User: How does this nanobody sit on its target, a JAB domain-containing protein from Moraxellaceae?

Target: MIKHIFTFDNLSPIKNILIEDIVIKYMRQYQQIEKGLPEACGILMGEKRGINQEYLILKHISMPQHSDIRQPYYYHRQTKGHQEILNHYHKLTNGTIQYMGEWHTHPQKIAKPSLTDYIAWLQTCKYFSNVVLIFYIVGNEQDWIGIQMNERIFEPIEYELES

Starting nanobody: QVQLVESGGGLVQAGGSLRLSCAASGIIFTNYNMGWYRQAPGKERELVAGIASKSDLAYYADSVKGRFTISRDNAKNTVYLQMNSLKPEDTAVYYCAAQHTRNPALIYWGQGTQVTVSS

The predicted pose of the binder on its target:
């Protein structure tokens, strides 16, 4: 089984993020490979490990929900559908699976956060002091991943595939 | 028609300061997040700083945090970038950008202004 491992430097609150390849494949079902395909988003779910919770494992995502508003360059995620999925996994695992952040798609070949992405993420952190959130952006050829704690965003310094 | 007009670029010695301005017309300014991007020769355009449409919430790239300050004046439809403690690696063409808060595909660019930092 292929695993994606992202490594962060000493300034980051997180040392590693591990994602099983199947999780990334589920997100890539919504790639915007043709003009006019709608943007998609969902939540990331997983668990924290280590004495200082410095290791993150992404295990599940929510898919776009029927109630969501989806356009080629815009997505408005409705809380109800995604919250119900989170509540299901949280209850099923006795609280081991937690909300870890969000994912969305970009129509570009190489995904990078937009100006509006950065601003939206900073607006979100007003409500989550000292909480680490993962942001994942699906591109058509290359994805982007980062984490945020408070007003700082960290990107991995290394990436590897393991089987 | 939408126009973003940058000014304030130029040549400056390392350690010096410059203030960039970008005047916007043809948009409802408060519907847009405003940003400064830069592009050095042989490199891709990168976001340097951004500011929210209706608050003082600002983003800074790690390479400029603590040295650059973005601000906006919604009465004048103008965004500013104060650049202090300039380094030779800050040399680039700086572009003003306006991106709609609810429709990110609506993005407008200025023509760019050259900033050159000599050693």
């Amino acid at each position: 089984m292929i695993k994606h491992i992202f490594t962060f430097d000493n300034l980051s609150p997180i040392k590693n993020i591990l994602i099983e390849d199947i999780v990334i494949k589920y997100m890539r079902q919504y790639q915007q490979i043709e003009k006019g395909l709608p943007e998609a988003c969902g939540i990331l779910m997983g668990e924290k490990r280590g004495i200082n919770q410095e290791y993150l494992i992404l295990k599940h995502i929510s898919m776009p929900q029927h109630s969501d508003i989806r356009q080629p360059y815009y997505y408005h995620r409705q809380t109800k559908g995604h919250q119900e999925i989170l509540n299901h996994y949280h209850k099923l695992t006795n609280g081991t699976i937690q909300y870890m952040g969000e994912w969305h798609t970009h129509p570009q070949k190489i995904a990078k956060p937009s100006l509006t992405d950065y601003i939206a993420w900073l607006q979100t952190c007003k409500y989550f002091s000292n909480v680490v959130l993962i942001f994942y952006i699906v591109g058509n050829e290359q994805d982007w991943i980062g984490i945020q704690m408070n007003e700082r965003i960290f990107e991995p310094i290394e990436y590897e595939l393991e089987s | 028609q939408v126009q973003l007009v940058e000014s304030g670029g130029g040549l400056v010695q390392a350690g010096g300061s410059l203030r960039l301005s970008c005047a916007a017309s043809g948009i409802i300014f408060t519907n847009y997040n405003m940003g400064w991007y830069r592009q050095a020769p042989g490199k891709e355009r990168e976001l340097v700083a951004g500011i929210a449409s209706k608050s003082d919430l600002a983003y800074y790239a790690d390479s400029v945090k603590g040295r650059f300050t973005i601000s906006r004046d919604n009465a004048k439809n103008t965004v500013y970038l104060q650049m202090n403690s300039l380094k030779p690696e800050d040399t680039a063409v700086y572009y003003c950008a306006a991106q709609h808060t609810r429709n990110p595909a609506l993005i407008y660019w200025g023509q760019g202004t050259q900033v050159t930092v000599s050693s």

Advisor: Numbering each chain sequentially, it centers on the target's L115–Q123 helical stretch. Nanobody N33 and Q99 hydrogen-bond to T116, while L47, L57 and Y59 cover L115, Y118, L122 and Q123. Framework E44 and D62 form salt bridges with target K112 and R152. All complexes here are modeled, so every binding outcome is a prediction, not a measurement.

User: What does L57F/A58L/Y59S do in CDR2? L57 lies against target L122 and Q123, A58 grazes L122, and Y59 covers Y118 and L122.

Advisor: Predicted binding is far weaker, with no reliable placement. Losing Y59's ring may uncover a hydrophobic patch, but the mutations cannot be separated.

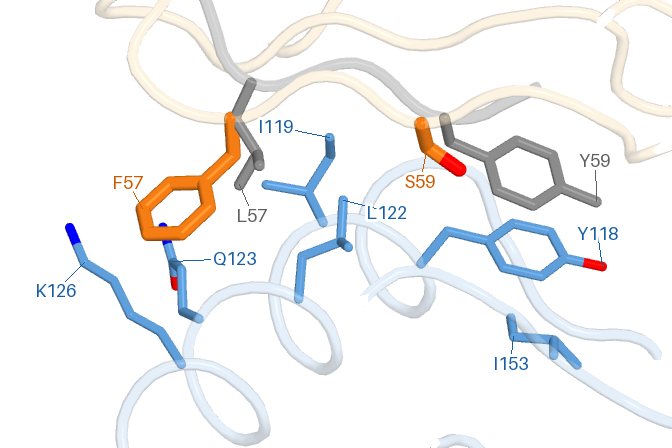
L57F and Y59S (old side chains gray, new orange) near target Y118, L122 and Q123 (blue). Only one of the repeated predictions is pictured each time, with dashes for its possible hydrogen bonds; the description keeps to bonds found in a majority of the models.

User: And G50I/L57N? G50, also in CDR2, only skims target L115 and I119.

Advisor: It ranks far lower and has no dependable pose. Polar asparagine may suit L122 poorly, or isoleucine may crowd the helix.

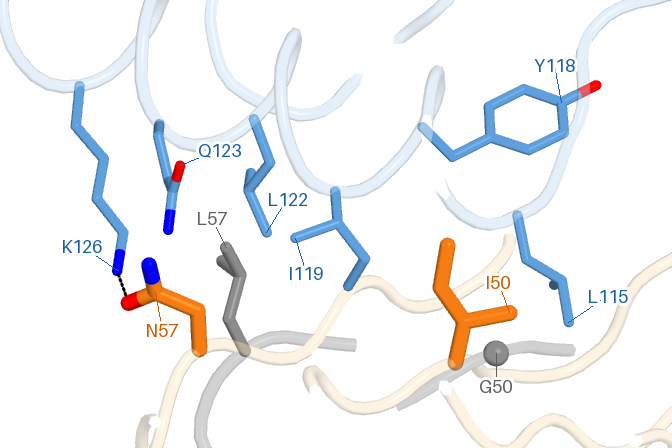
G50I and L57N with target L115, I119, L122 and Q123.

User: What about G35R/G50L? G35, in CDR1, is just within reach of target L115.

Advisor: It is predicted to bind far worse, again without a convincing complex. Both glycines may leave too little room for these side chains, and arginine would put charge beside a leucine.

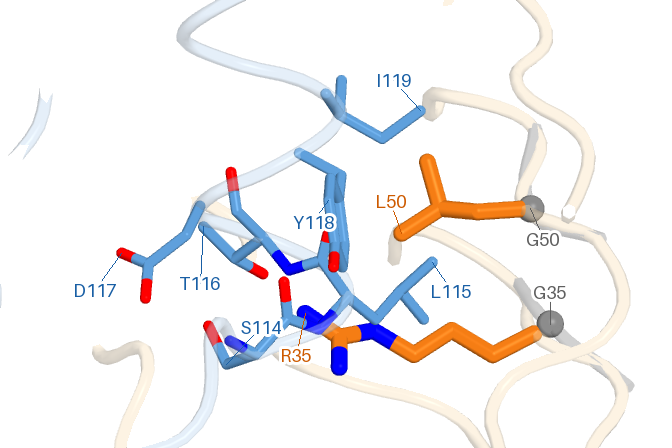
G35R and G50L, overlaid on the earlier pose, near target L115, Y118 and I119.

User: How does A58Y fare alone, given alanine's marginal contact with target L122?

Advisor: It is predicted to impair binding. Tyrosine reaches L122 no better, and nanobody A52 now meets I119. The contacts don't explain the loss.

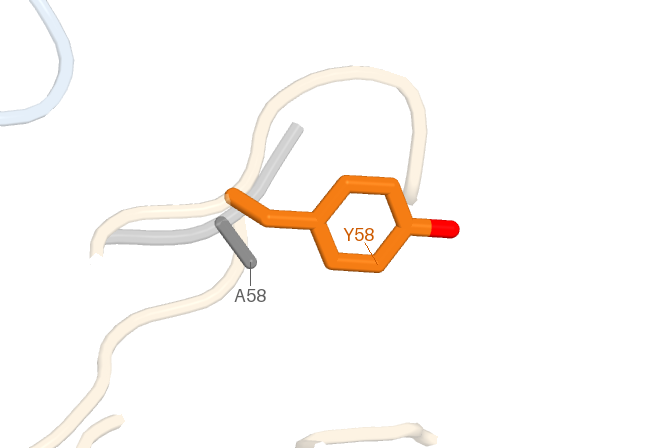
A58Y, with no target residue close enough to draw.

User: In CDR3, P104 brushes target Y73. What happens with P104R?

Advisor: Predicted binding is stronger, making this the reference. Arginine forms salt bridges with target E39 and D117, and its backbone hydrogen-bonds to Y73's. Pairing with that acidic site probably outweighs Q99's lost packing on T116.

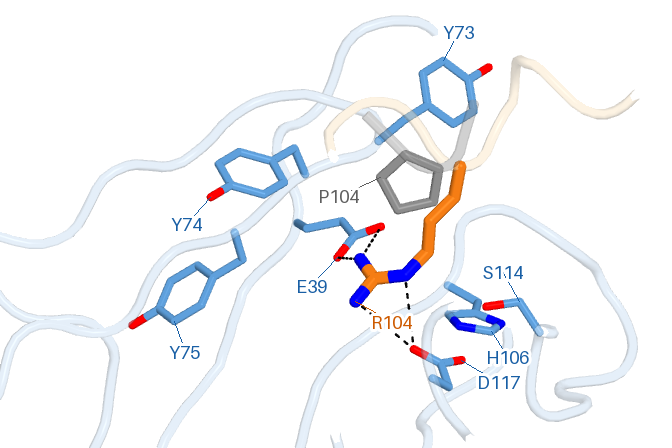
P104R with target E39, Y73 and D117.

User: Next door, N103 also grazes target Y73. What about N103W?

Advisor: It ranks lower. Tryptophan rests against target Q71 and Y74, and nanobody Y37 and Q99 gain hydrogen bonds, so the contacts give no clear cause.

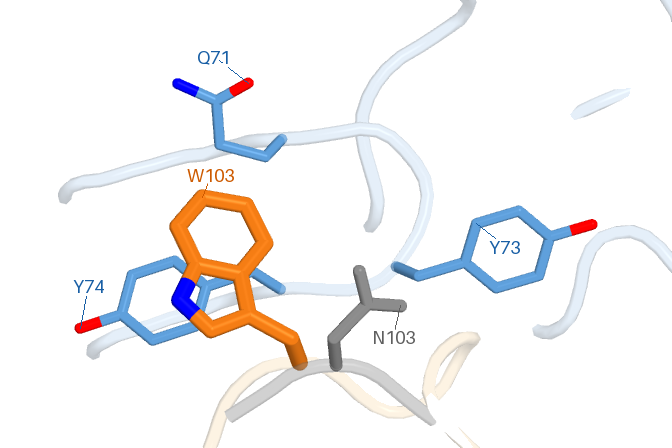
N103W with target Q71, Y73 and Y74.

User: And A52E/T101V/A105S? A52 in CDR2 skims target I119. In CDR3, T101 skims Y74 and T116, and A105 leans on Y73.

Advisor: The variant is predicted to bind worse. E52 packs against I119 and hydrogen-bonds to Q123, V101 only grazes T116, and S105 stays on Y73. Losing threonine's hydroxyl could matter, but that is not isolated.

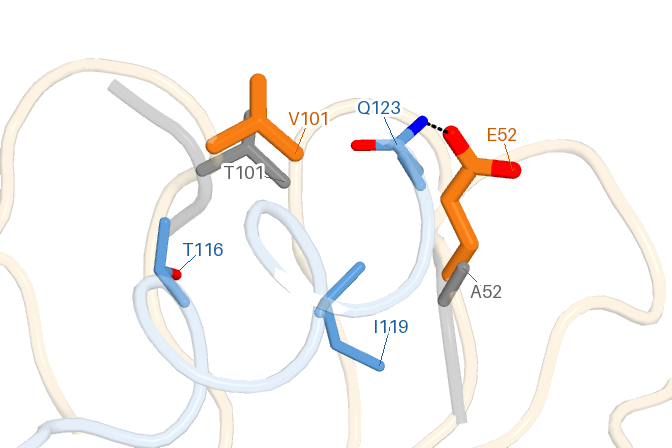
A52E and T101V near target T116, I119 and Q123.

User: H100, in CDR3, has little contact with target T116. Does H100N matter?

Advisor: Predicted binding is essentially unchanged. Asparagine stays equally peripheral, suggesting the ring is dispensable.

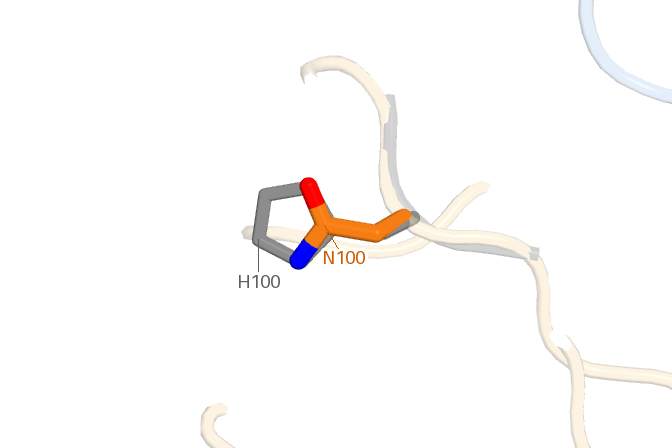
H100N, with no target residue near enough to show.

User: What about A105S alone, against target Y73?

Advisor: It ranks about level. Serine keeps that contact and nanobody L57 reaches K126. Either small side chain seems to fit.

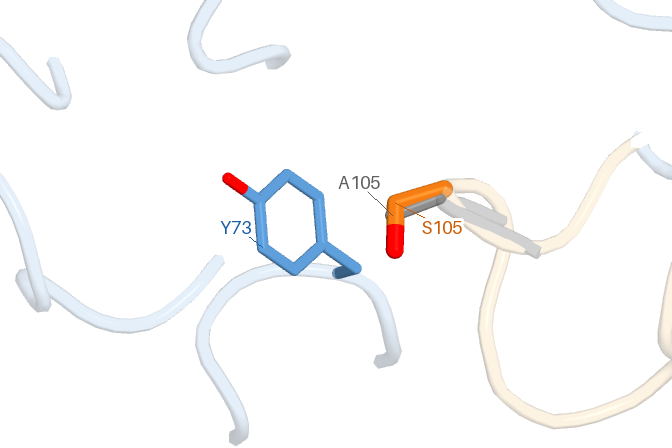
A105S beside target Y73.

User: N33, in CDR1, packs against target L115 and I119 and hydrogen-bonds to T116. What does N33L do?

Advisor: Predicted binding holds steady. Leucine touches the same residues without the hydrogen bond, while R104 settles against Y73, H106 and S114. Added packing may offset the lost bond.

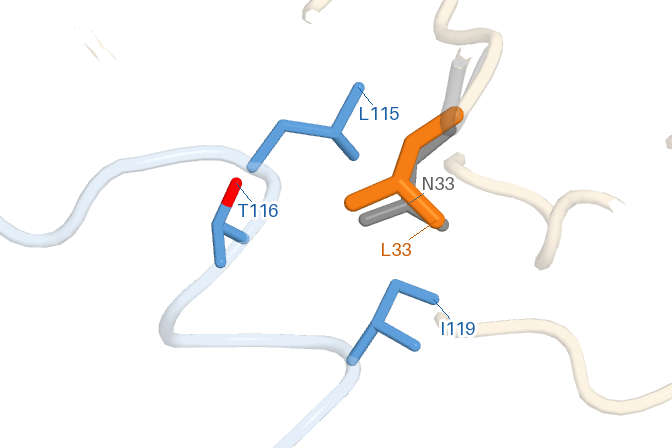
N33L with target L115, T116 and I119.

User: And H100S, replacing that histidine at the edge of target T116?

Advisor: It is predicted to impair binding. Serine still grazes T116, but the E44 salt bridge to target K112 disappears, as does R102's packing on Y74. Since asparagine is tolerated, serine may be too small to support the loop.

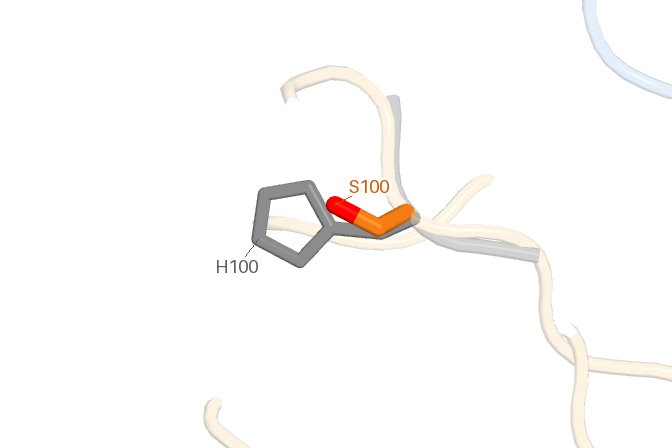
H100S, with no target residue within drawing range.

User: R104 pairs with target E39 and D117. How does R104K compare?

Advisor: It ranks about the same, so arginine stays. Lysine preserves the salt bridges and backbone bond and adds a hydrogen bond to target H104. The positive charge appears to be what matters.

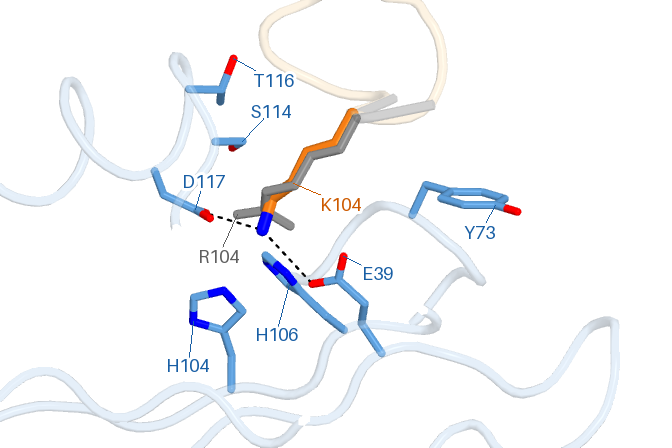
R104K with target E39, Y73, H104 and D117.

User: What about G35W/R104V/A105L, changing the glycine near target L115, that arginine, and the alanine on Y73?

Advisor: Predicted binding is much weaker, and no trustworthy pose emerges. Valine cannot form salt bridges, and tryptophan or leucine may be too bulky; any could contribute.

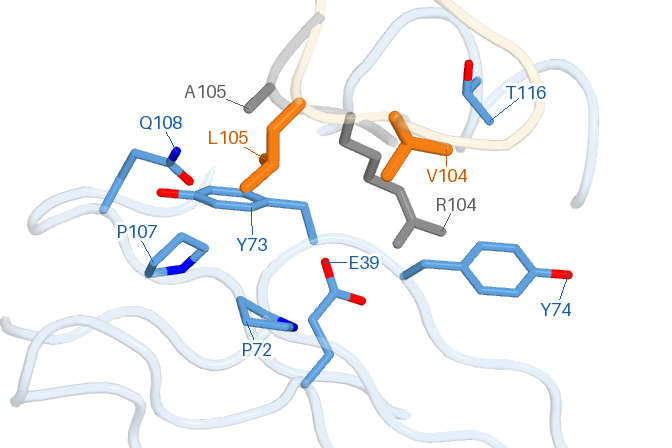
R104V and A105L, overlaid on the earlier pose, near target E39, Y73 and Y74.

User: And G50V/A52E, where G50 skims target L115 and I119, and A52 skims I119?

Advisor: This ranks higher and becomes the reference. V50 packs against L115 and I119, and E52 against I119. Nanobody Y37 now meets L115, while N33 loses its packing and L47 leaves L115. Valine plausibly fills a hydrophobic gap, though neither mutation is tested alone. The earlier variants with isoleucine or leucine here carry other changes, so they establish no size limit.

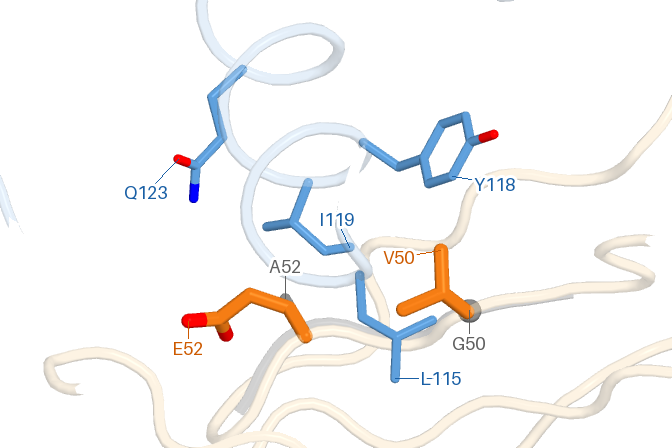
G50V and A52E with target L115, Y118 and I119.

User: With alanine still against target Y73, what does A105S do in this background?

Advisor: Predicted binding hardly moves, so the reference stands. Serine retains Y73 and V50 also reaches Y118. The hydroxyl seems to add little.

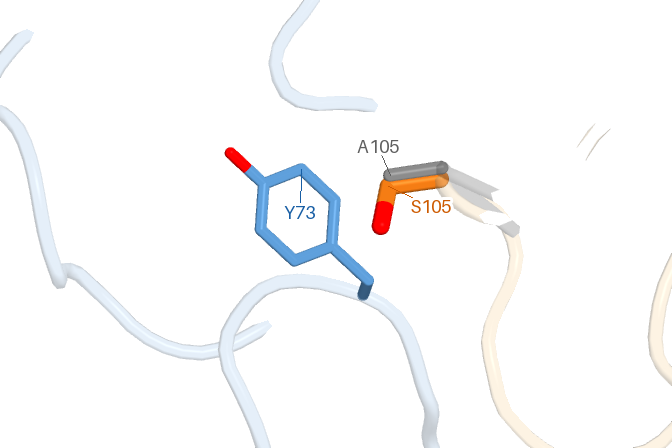
A105S next to target Y73.

User: What about Q99E/H100N/A105S? Q99, in CDR3, touches target L115 and hydrogen-bonds to the L115 and T116 backbone; H100 grazes T116 and A105 contacts Y73.

Advisor: The combination is predicted to improve binding and becomes the reference. E99 keeps those contacts and adds hydrogen bonds to S114 and T116. N100 and S105 sit much as their predecessors do, and R104 loses its packing on H106. A carboxylate should suit the backbone NH groups and hydroxyls at the helix's start. H100N and A105S are each neutral alone, which points toward Q99E without isolating it.

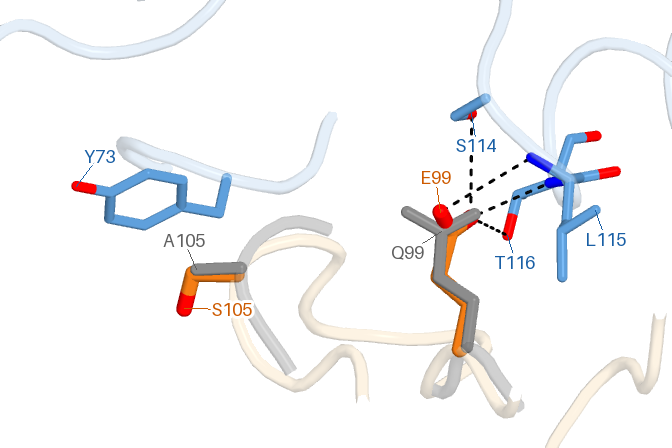
Q99E and A105S with target Y73, S114, L115 and T116.

User: Which design ranks highest overall?

Advisor: That one, carrying G50V/A52E/Q99E/H100N/P104R/A105S. It is predicted to bind far better than the start, with a confidently modeled interface.

Final nanobody: QVQLVESGGGLVQAGGSLRLSCAASGIIFTNYNMGWYRQAPGKERELVAVIESKSDLAYYADSVKGRFTISRDNAKNTVYLQMNSLKPEDTAVYYCAAENTRNRSLIYWGQGTQVTVSS

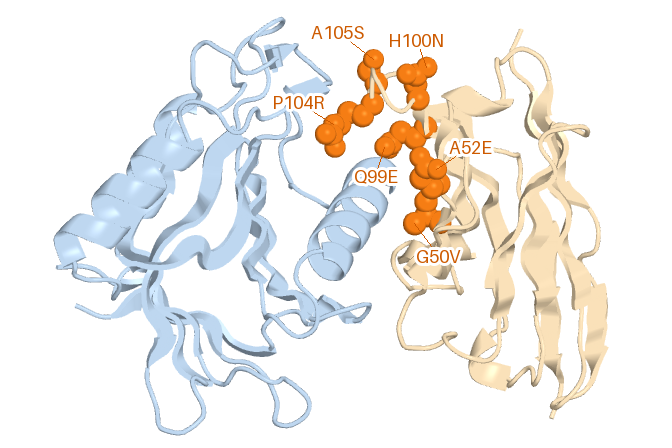
The final complex, with the target pale blue, the nanobody pale orange and changed side chains as orange spheres.

User: So what does this target want from a binder?

Advisor: The predictions favor arginine or lysine at nanobody position 104, facing target E39 and D117, and a hydrogen-bond acceptor such as glutamate at 99, facing S114–T116. They favor hydrophobic cover over the helix: Y37, L47 and V50 around L115, Y118 and I119, with E52 alongside, L57 on L122, and Y59 on Y118 and I153. Framework E44 and D62 complement target K112 and R152. Position 105 accepts alanine or serine, and 33 asparagine or leucine.

They disfavor tyrosine at 58, tryptophan at 103 and serine at 100. Bulky residues at 35 and replacements of L57 or Y59 also look risky, although that evidence comes only from combined mutations.